# Fitting a nanobody to anthranilate synthase

A phenylalanine on a helix of anthranilate synthase, an enzyme of tryptophan biosynthesis, sits at the heart of this binding site. The starting nanobody covers that helix and runs its CDR3 loop along a neighbouring strand.

Target sequence: MILLIDNYDSFSYNLFQLIGEINPDIMVYRNDKISIDEIRELNPEAIILSPGPGRCENAGICIDIVKEFYTEIPILGVCLGHQAICTAFGAKVSYAKRLMHGKSSRISLDADSIFEGLPNEITVGRYHSLSLLEDTLPEELKIISKSNDDGEVMAVKHNEFDVYGLQFHPESILTPDGLRIMENFLNKV

Starting nanobody: QVQLVESGGGLVQAGGSLRLSCAASGYTFSIKVAGWFRQAPGKEREGVAAMGWDDGKTLYADSVKGRFTISRDKGKNTVYLQMDSLKPEDTATYYCAALIEENEKYYRAHWGQGTQVTVSS

A model of the two together, with the target as the first chain:
């Protein structure tokens, strides 16, 4: 079962459709409707933290989920969820170099299993005003992608555990390779 | 428990049209998202179309844009797929799927049993 934490994402049908192509067993809780103990009882195969408005510090249980489960359950954070992963390990999130409201970027991909089968550079959709401050990156996290347009960090991973953050939207129509990225993450479980 | 039942599949010649229906039934539920997936023999499942139930916003696979139209009837808890200009490549089992709230706490994915669409050349 895939647990999706909904951060009140206005495009939740995109992420539902993308996950549904890979794993039909999807359970969705809003970020303020589930506890750590309830997640432990569910024992999901993976946790996906959705996009959403505002700052990740105000995104209900998201940061606590990362801190509690990062060693036990694969976690993927998208946009706001990526920022929650970064914040959980002590990074700072602030205003992005550019406001991105449904715009494409070319991003460079480092070698990593989540990008297996992809070229070194892909096009992705971006919908954010906040991003990771790169100079605050904690030692637990590694940058695995940056934008060629503005140098923004586009993806991070935990050095030891299956925890990934994507600043871009794999579920967007502007991200043609999004299914492959999601497959590479979910097929690890 | 909520059930999704598809209908409207069948055999059609290339260039033809079909309309699929999917009715949700059960005790006290609300639909958040509804959509269509398909799977051809020997191929992976793919998303075809999806719709936000309340806002009516739609999403289509590139391979069906301009040919397929998703719609819904809120009063009947039914989602539709109008398939026009059908091609042999559209031959697949079509599955209805919905993200459904059965209580005020969480949503769960529900899937129909599928309906066969065969497009002959």

All structures and binding changes here are computed, and none is confirmed by measurement. Numbering runs sequentially along each chain. Mutations are always in the binder, and each mutant is compared with the incumbent, the best design so far.

## The helix and its margins

Problem: What does A98G/E104S do at the edges of CDR3?

Solution: Predicted binding is about the same, so the starting design stays. Before and after, binder position 98 only grazes target Phe16, and position 104 only grazes target Lys33. Neither side chain seems to have much contact to lose.

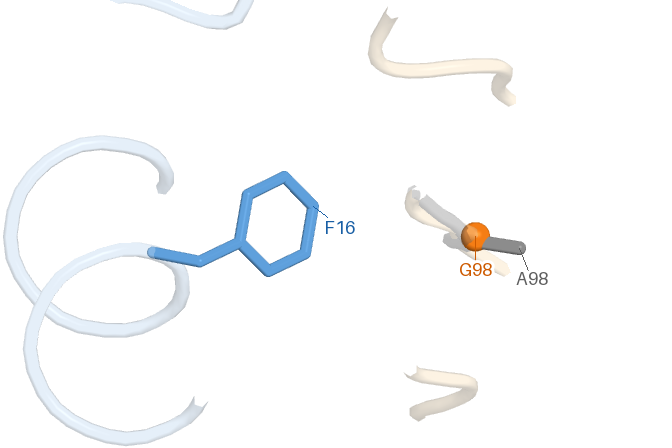
A98G beside target Phe16, with the old side chain in gray, the new one in orange and target residues in blue. In every panel, a dashed line is a polar contact in that particular model; a bond that most other predictions lack is treated as absent in the text.

Problem: How does L59R fare in CDR2?

Solution: The mutant is predicted to bind more tightly and becomes the incumbent. The leucine packs against target Tyr13, Asn14 and Gln17. Arginine gives up Gln17 but reaches Ile173, and it hydrogen-bonds to Asn14 and the backbone of Glu171. Its long stem probably preserves the packing while its tip finds polar partners.

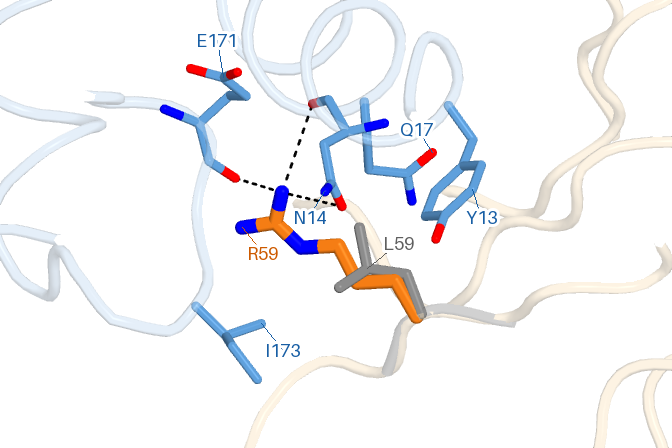
L59R with target Tyr13, Asn14, Gln17, Glu171 and Ile173.

## CDR3 along the strand

Problem: What follows from Y106D?

Solution: Predicted affinity decreases sharply, and the incumbent stays. Binder Tyr106 lies against target Met27 and Tyr29, whereas the mutant cannot be placed reliably on the target. A short, charged aspartate is probably a poor cover for these largely nonpolar side chains.

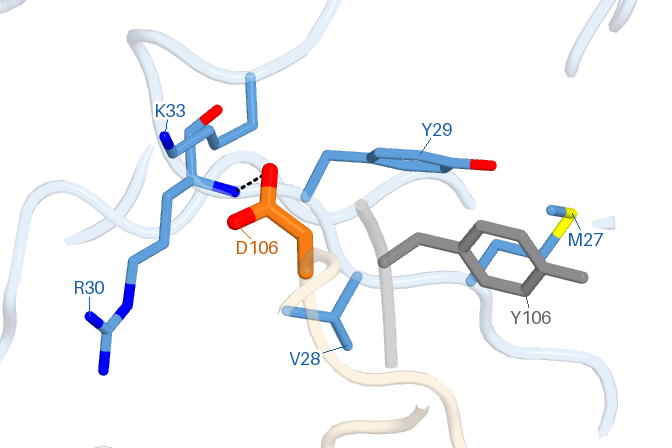
Y106D near target Met27, Val28 and Tyr29.

Problem: What does the charge reversal R108E do?

Solution: It is predicted to be very harmful and is dropped. Binder Arg108 forms a salt bridge with target Asp25 and packs on Met27. Glutamate loses both and puts a negative charge beside Asp25, so attraction likely turns into repulsion.

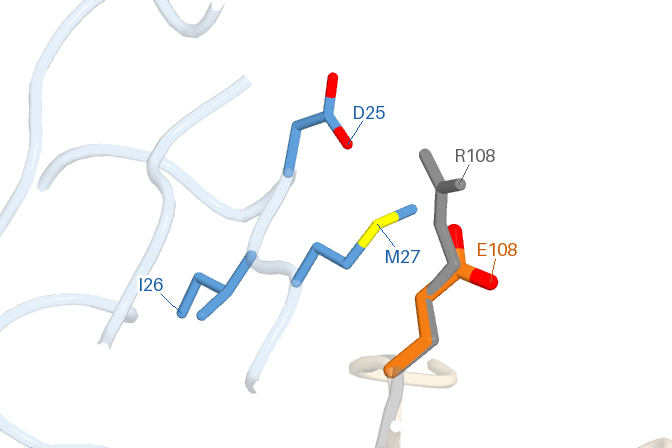
R108E with target Asp25, Ile26 and Met27.

Problem: And the uncharged alternative, R108Y?

Solution: Predicted binding is much weaker, and the model finds no convincing arrangement for the complex. Tyrosine cannot replace the salt bridge to target Asp25. Together, these substitutions suggest that avoiding repulsion is not enough and that the positive charge itself matters. Arginine stays.

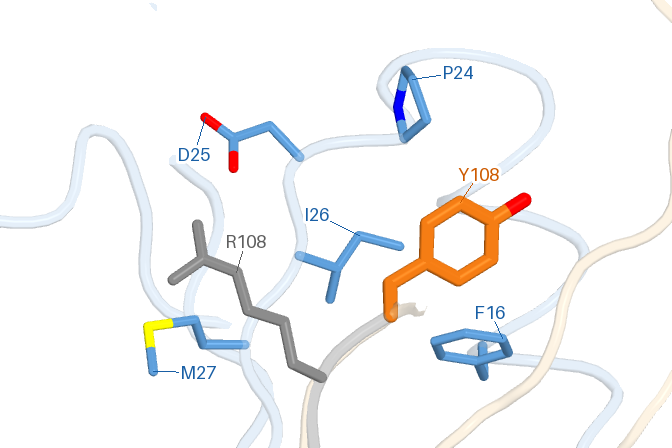
R108Y near target Asp25, Ile26 and Met27.

Problem: How does E104R/Y106F compare?

Solution: The pair is predicted to be harmless, though it does not displace the incumbent. Binder Glu104 only brushes target Lys33, and arginine finds no lasting partner. Phe106 packs on target Met27 and Tyr29 just as tyrosine does, suggesting that the ring matters more than its hydroxyl.

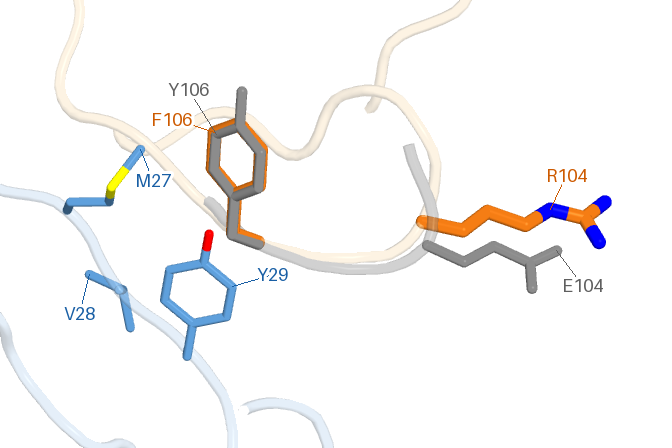
Y106F and E104R, with target Met27, Val28 and Tyr29.

## Across helix and strand

Problem: What happens with A98P?

Solution: The predicted effect is strongly negative, so alanine stays. The faint touch on target Phe16 goes, as does the packing of binder Val33 on Phe16 and of binder Lys57 and Arg59 on target Tyr13. Such scattered losses suggest that proline distorts the backbone at the base of CDR3.

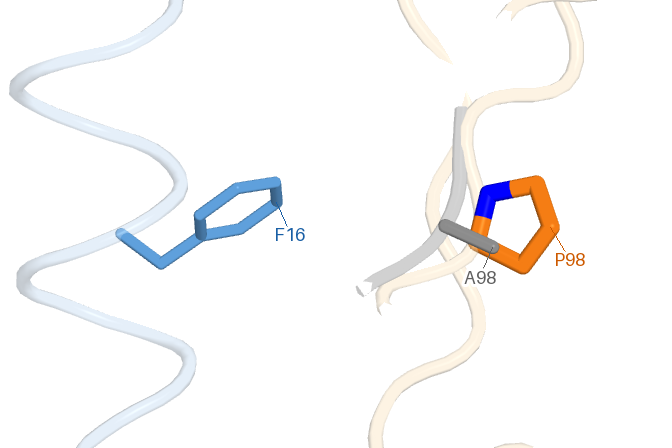
A98P beside target Phe16.

Problem: What does an aromatic ring, R59Y, bring to CDR2?

Solution: This mutant is predicted to bind much more weakly and is set aside. Tyrosine still packs on target Tyr13 and Asn14, but loses Ile173 and the hydrogen bonds to Asn14 and Glu171. Like leucine, it seems to supply packing without arginine's polar reach.

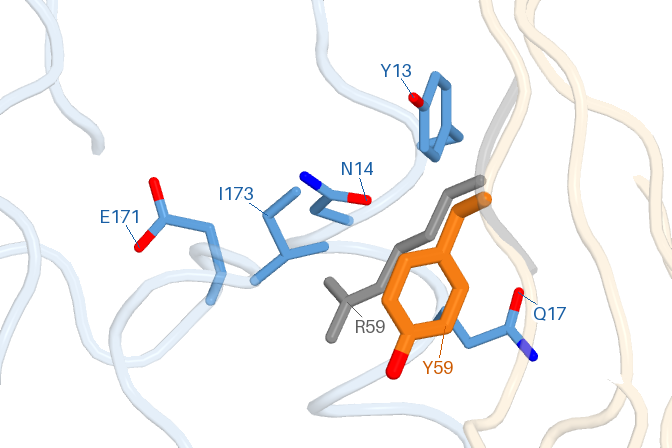
R59Y with target Tyr13, Asn14, Glu171 and Ile173.

Problem: How does the strand respond to Y107D?

Solution: Predicted affinity decreases, and tyrosine is retained. The backbone hydrogen bond to target Val28 survives, but packing on Val28 and Arg30 disappears, along with a hydrogen bond to Arg30. Aspartate forms no salt bridge with that arginine, so the lost side-chain contacts probably go uncompensated.

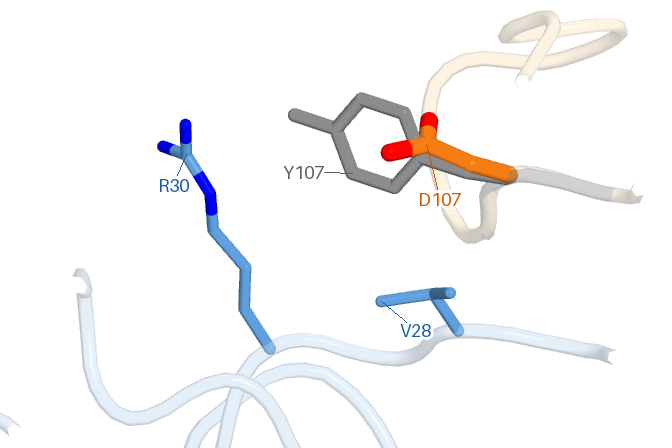
Y107D with target Val28 and Arg30.

Problem: What comes of removing a side chain with K57G?

Solution: Predicted binding is stronger, and K57G joins L59R in the incumbent. The lysine packs on target Tyr13, which glycine hardly reaches, and binder Tyr107 also loses side-chain contacts. These losses do not explain the gain. Glycine may let CDR2 settle more comfortably, but that is a guess.

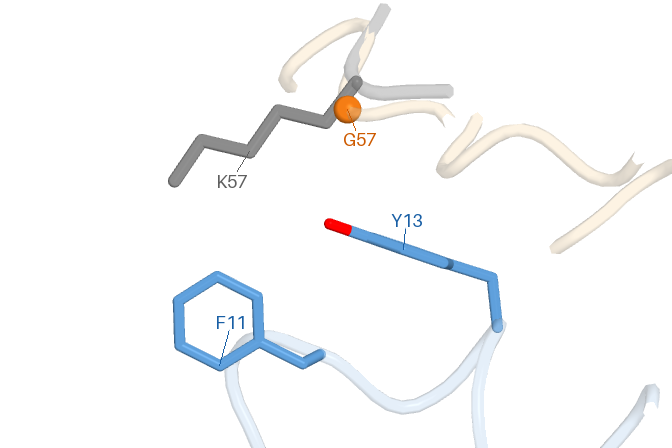
K57G near target Phe11 and Tyr13.

Problem: What do the added rings of G52F/L99Y do?

Solution: The pair is predicted to be very harmful and is discarded. Binder Phe52 packs on target Tyr13, which glycine only skims, and Tyr99 keeps leucine's contacts with target Phe16 and Val28. However, the nanobody shifts, losing its Val33 packing on Phe16 and its Gly47 backbone bond to target Glu21. Crowding is plausible, though either mutation could be responsible.

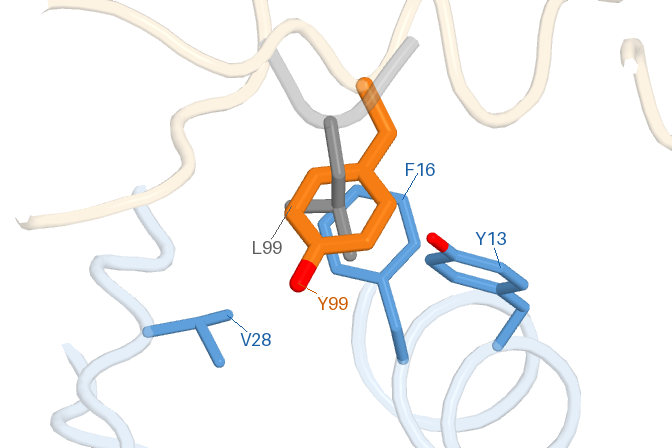
L99Y with target Tyr13, Phe16 and Val28.

## CDR1 and the strand edge

Problem: How does K32Y/A109S fare?

Solution: Predicted affinity increases, and both mutations enter the incumbent. Binder Lys32 sits near the like-charged target Arg30, whereas Tyr32 packs on and hydrogen-bonds to target Asp6 and Ser12. Binder Ser109 keeps alanine's packing and backbone pairing with target Ile26, adding hydrogen bonds to the backbone of Pro24 and Ile26. Both changes look useful, but their contributions cannot be separated.

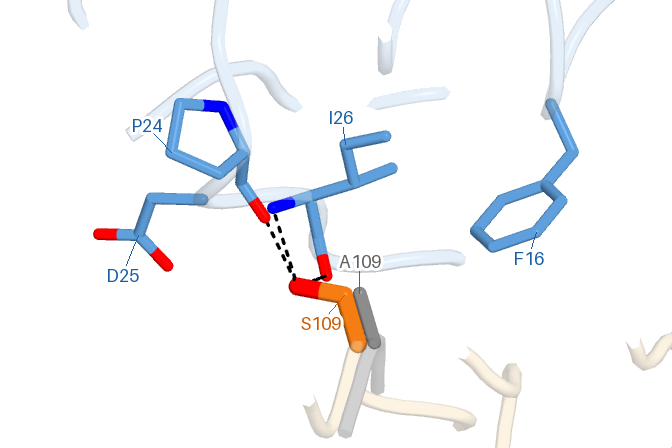
A109S with target Pro24, Asp25 and Ile26.

Problem: What does losing a hydroxyl through Y107F do?

Solution: Predicted binding is essentially unchanged, and the incumbent stays. Both rings pack on target Val28, with the backbone bond intact. Binder Tyr107 no longer hydrogen-bonds to target Arg30 in this incumbent, so its hydroxyl appears dispensable.

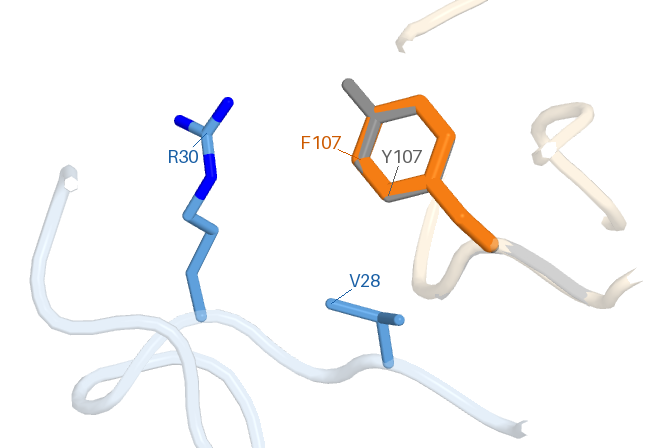
Y107F with target Val28 and Arg30.

Problem: What about the longer side chains of V33M/S109K?

Solution: The mutant is predicted to bind far more weakly, with no dependable binding geometry, and is dropped. In the incumbent, binder Val33 nestles against target Ser12, Tyr13 and Phe16, while Ser109 hugs the target backbone. Either replacement may be too long for its space.

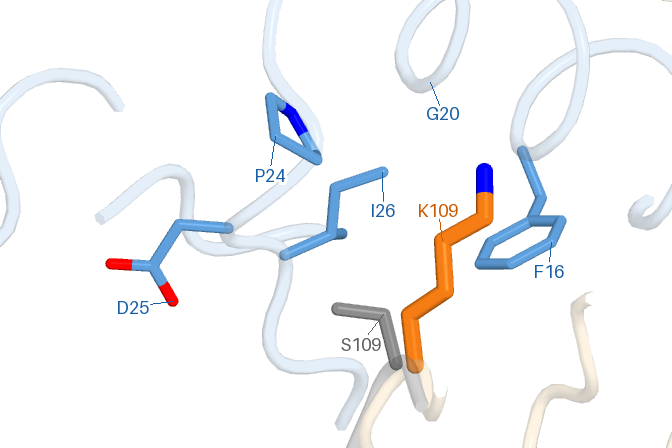
S109K near target Phe16, Pro24 and Ile26.

Problem: What is the effect of Y32R/A98F?

Solution: The predicted effect is negative, so neither is kept. Binder Arg32 loses tyrosine's contacts with target Asp6 and Ser12 and, like the original lysine, brings positive charge near target Arg30. Phe98, despite its size, still only grazes target Phe16. Position 32 offers the clearer explanation, but it is not tested alone.

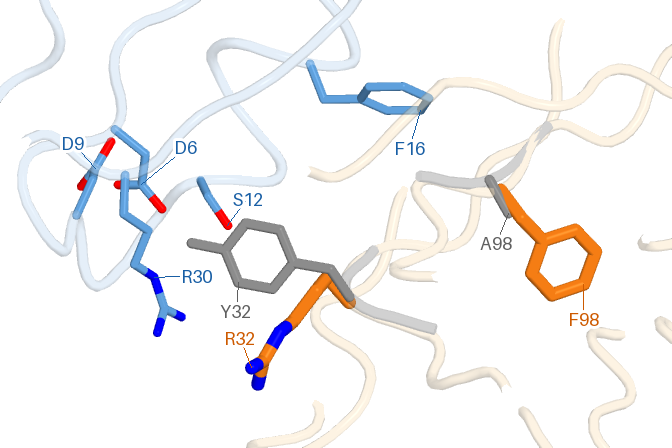
Y32R and A98F with target Asp6, Ser12, Phe16 and Arg30.

## CDR2 beside the target's Tyr13

Problem: What does T58V change?

Solution: Predicted affinity holds about level, leaving the incumbent in place. Threonine and valine are similar in shape, and both make only glancing contact with target Tyr13.

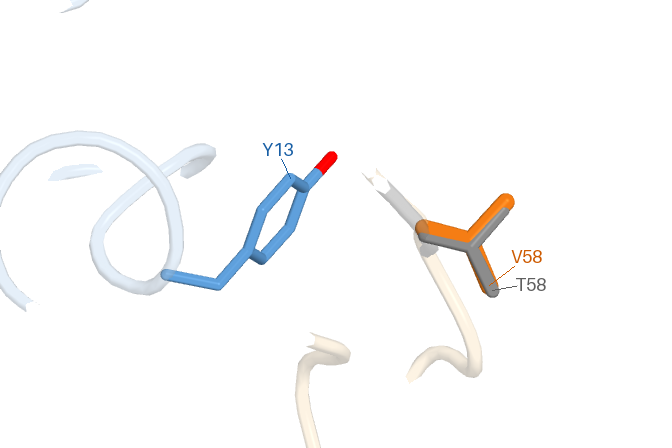
T58V beside target Tyr13.

Problem: How does G52Y/Y106F turn out?

Solution: Predicted binding is much weaker, and the pair is not kept. Binder Tyr52 gains packing on target Tyr13 and a hydrogen bond to its backbone, but binder Tyr32 loses its hold on target Asp6 and its packing on Ser12. Phe106 retains target Met27 and Tyr29 and was tolerated in an earlier pair, so suspicion falls on bulk at position 52, without proof.

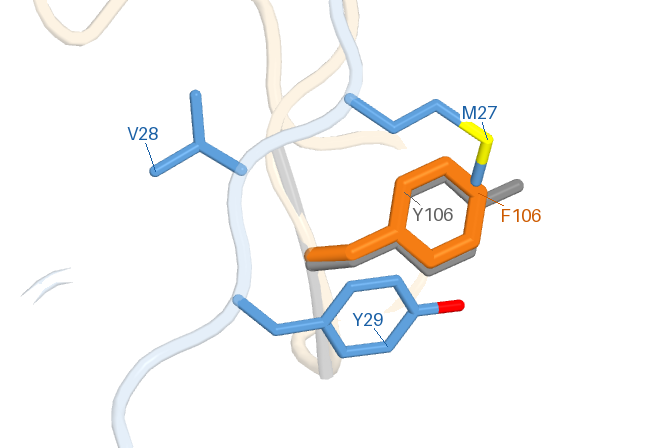
Y106F with target Met27, Val28 and Tyr29.

## What this target wants

The best design carries K32Y/K57G/L59R/A109S. It is predicted to bind much more tightly than the start, with a confidently modelled interface.

Final nanobody: QVQLVESGGGLVQAGGSLRLSCAASGYTFSIYVAGWFRQAPGKEREGVAAMGWDDGGTRYADSVKGRFTISRDKGKNTVYLQMDSLKPEDTATYYCAALIEENEKYYRSHWGQGTQVTVSS

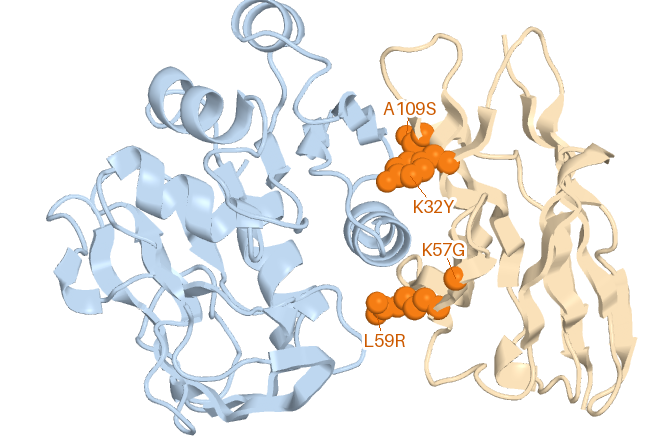
The final complex, with the target in pale blue, the binder in pale orange and side chains that differ from the start as orange spheres.

Along the target strand, the predictions favor aromatic rings at binder positions 106 and 107, covering Met27, Tyr29 and Val28, and arginine at 108 to pair with Asp25. Near the helix, they favor arginine at binder position 59, reaching target Asn14 and Glu171, and glycine at 57. As a pair, they favor binder Tyr32 against target Asp6 and Ser12 and a small Ser109 against the target backbone.

Binder Val33, Phe37 and Leu99 supply nonpolar packing around target Phe16, while positions 58 and 104 appear tolerant. The predictions argue against aspartate at binder positions 106 and 107, losing the positive charge at 108, tyrosine at 59 and proline at 98. More tentatively, since these come from paired mutations, they discourage positive charge at 32 and large side chains at 33, 52, 99 and 109.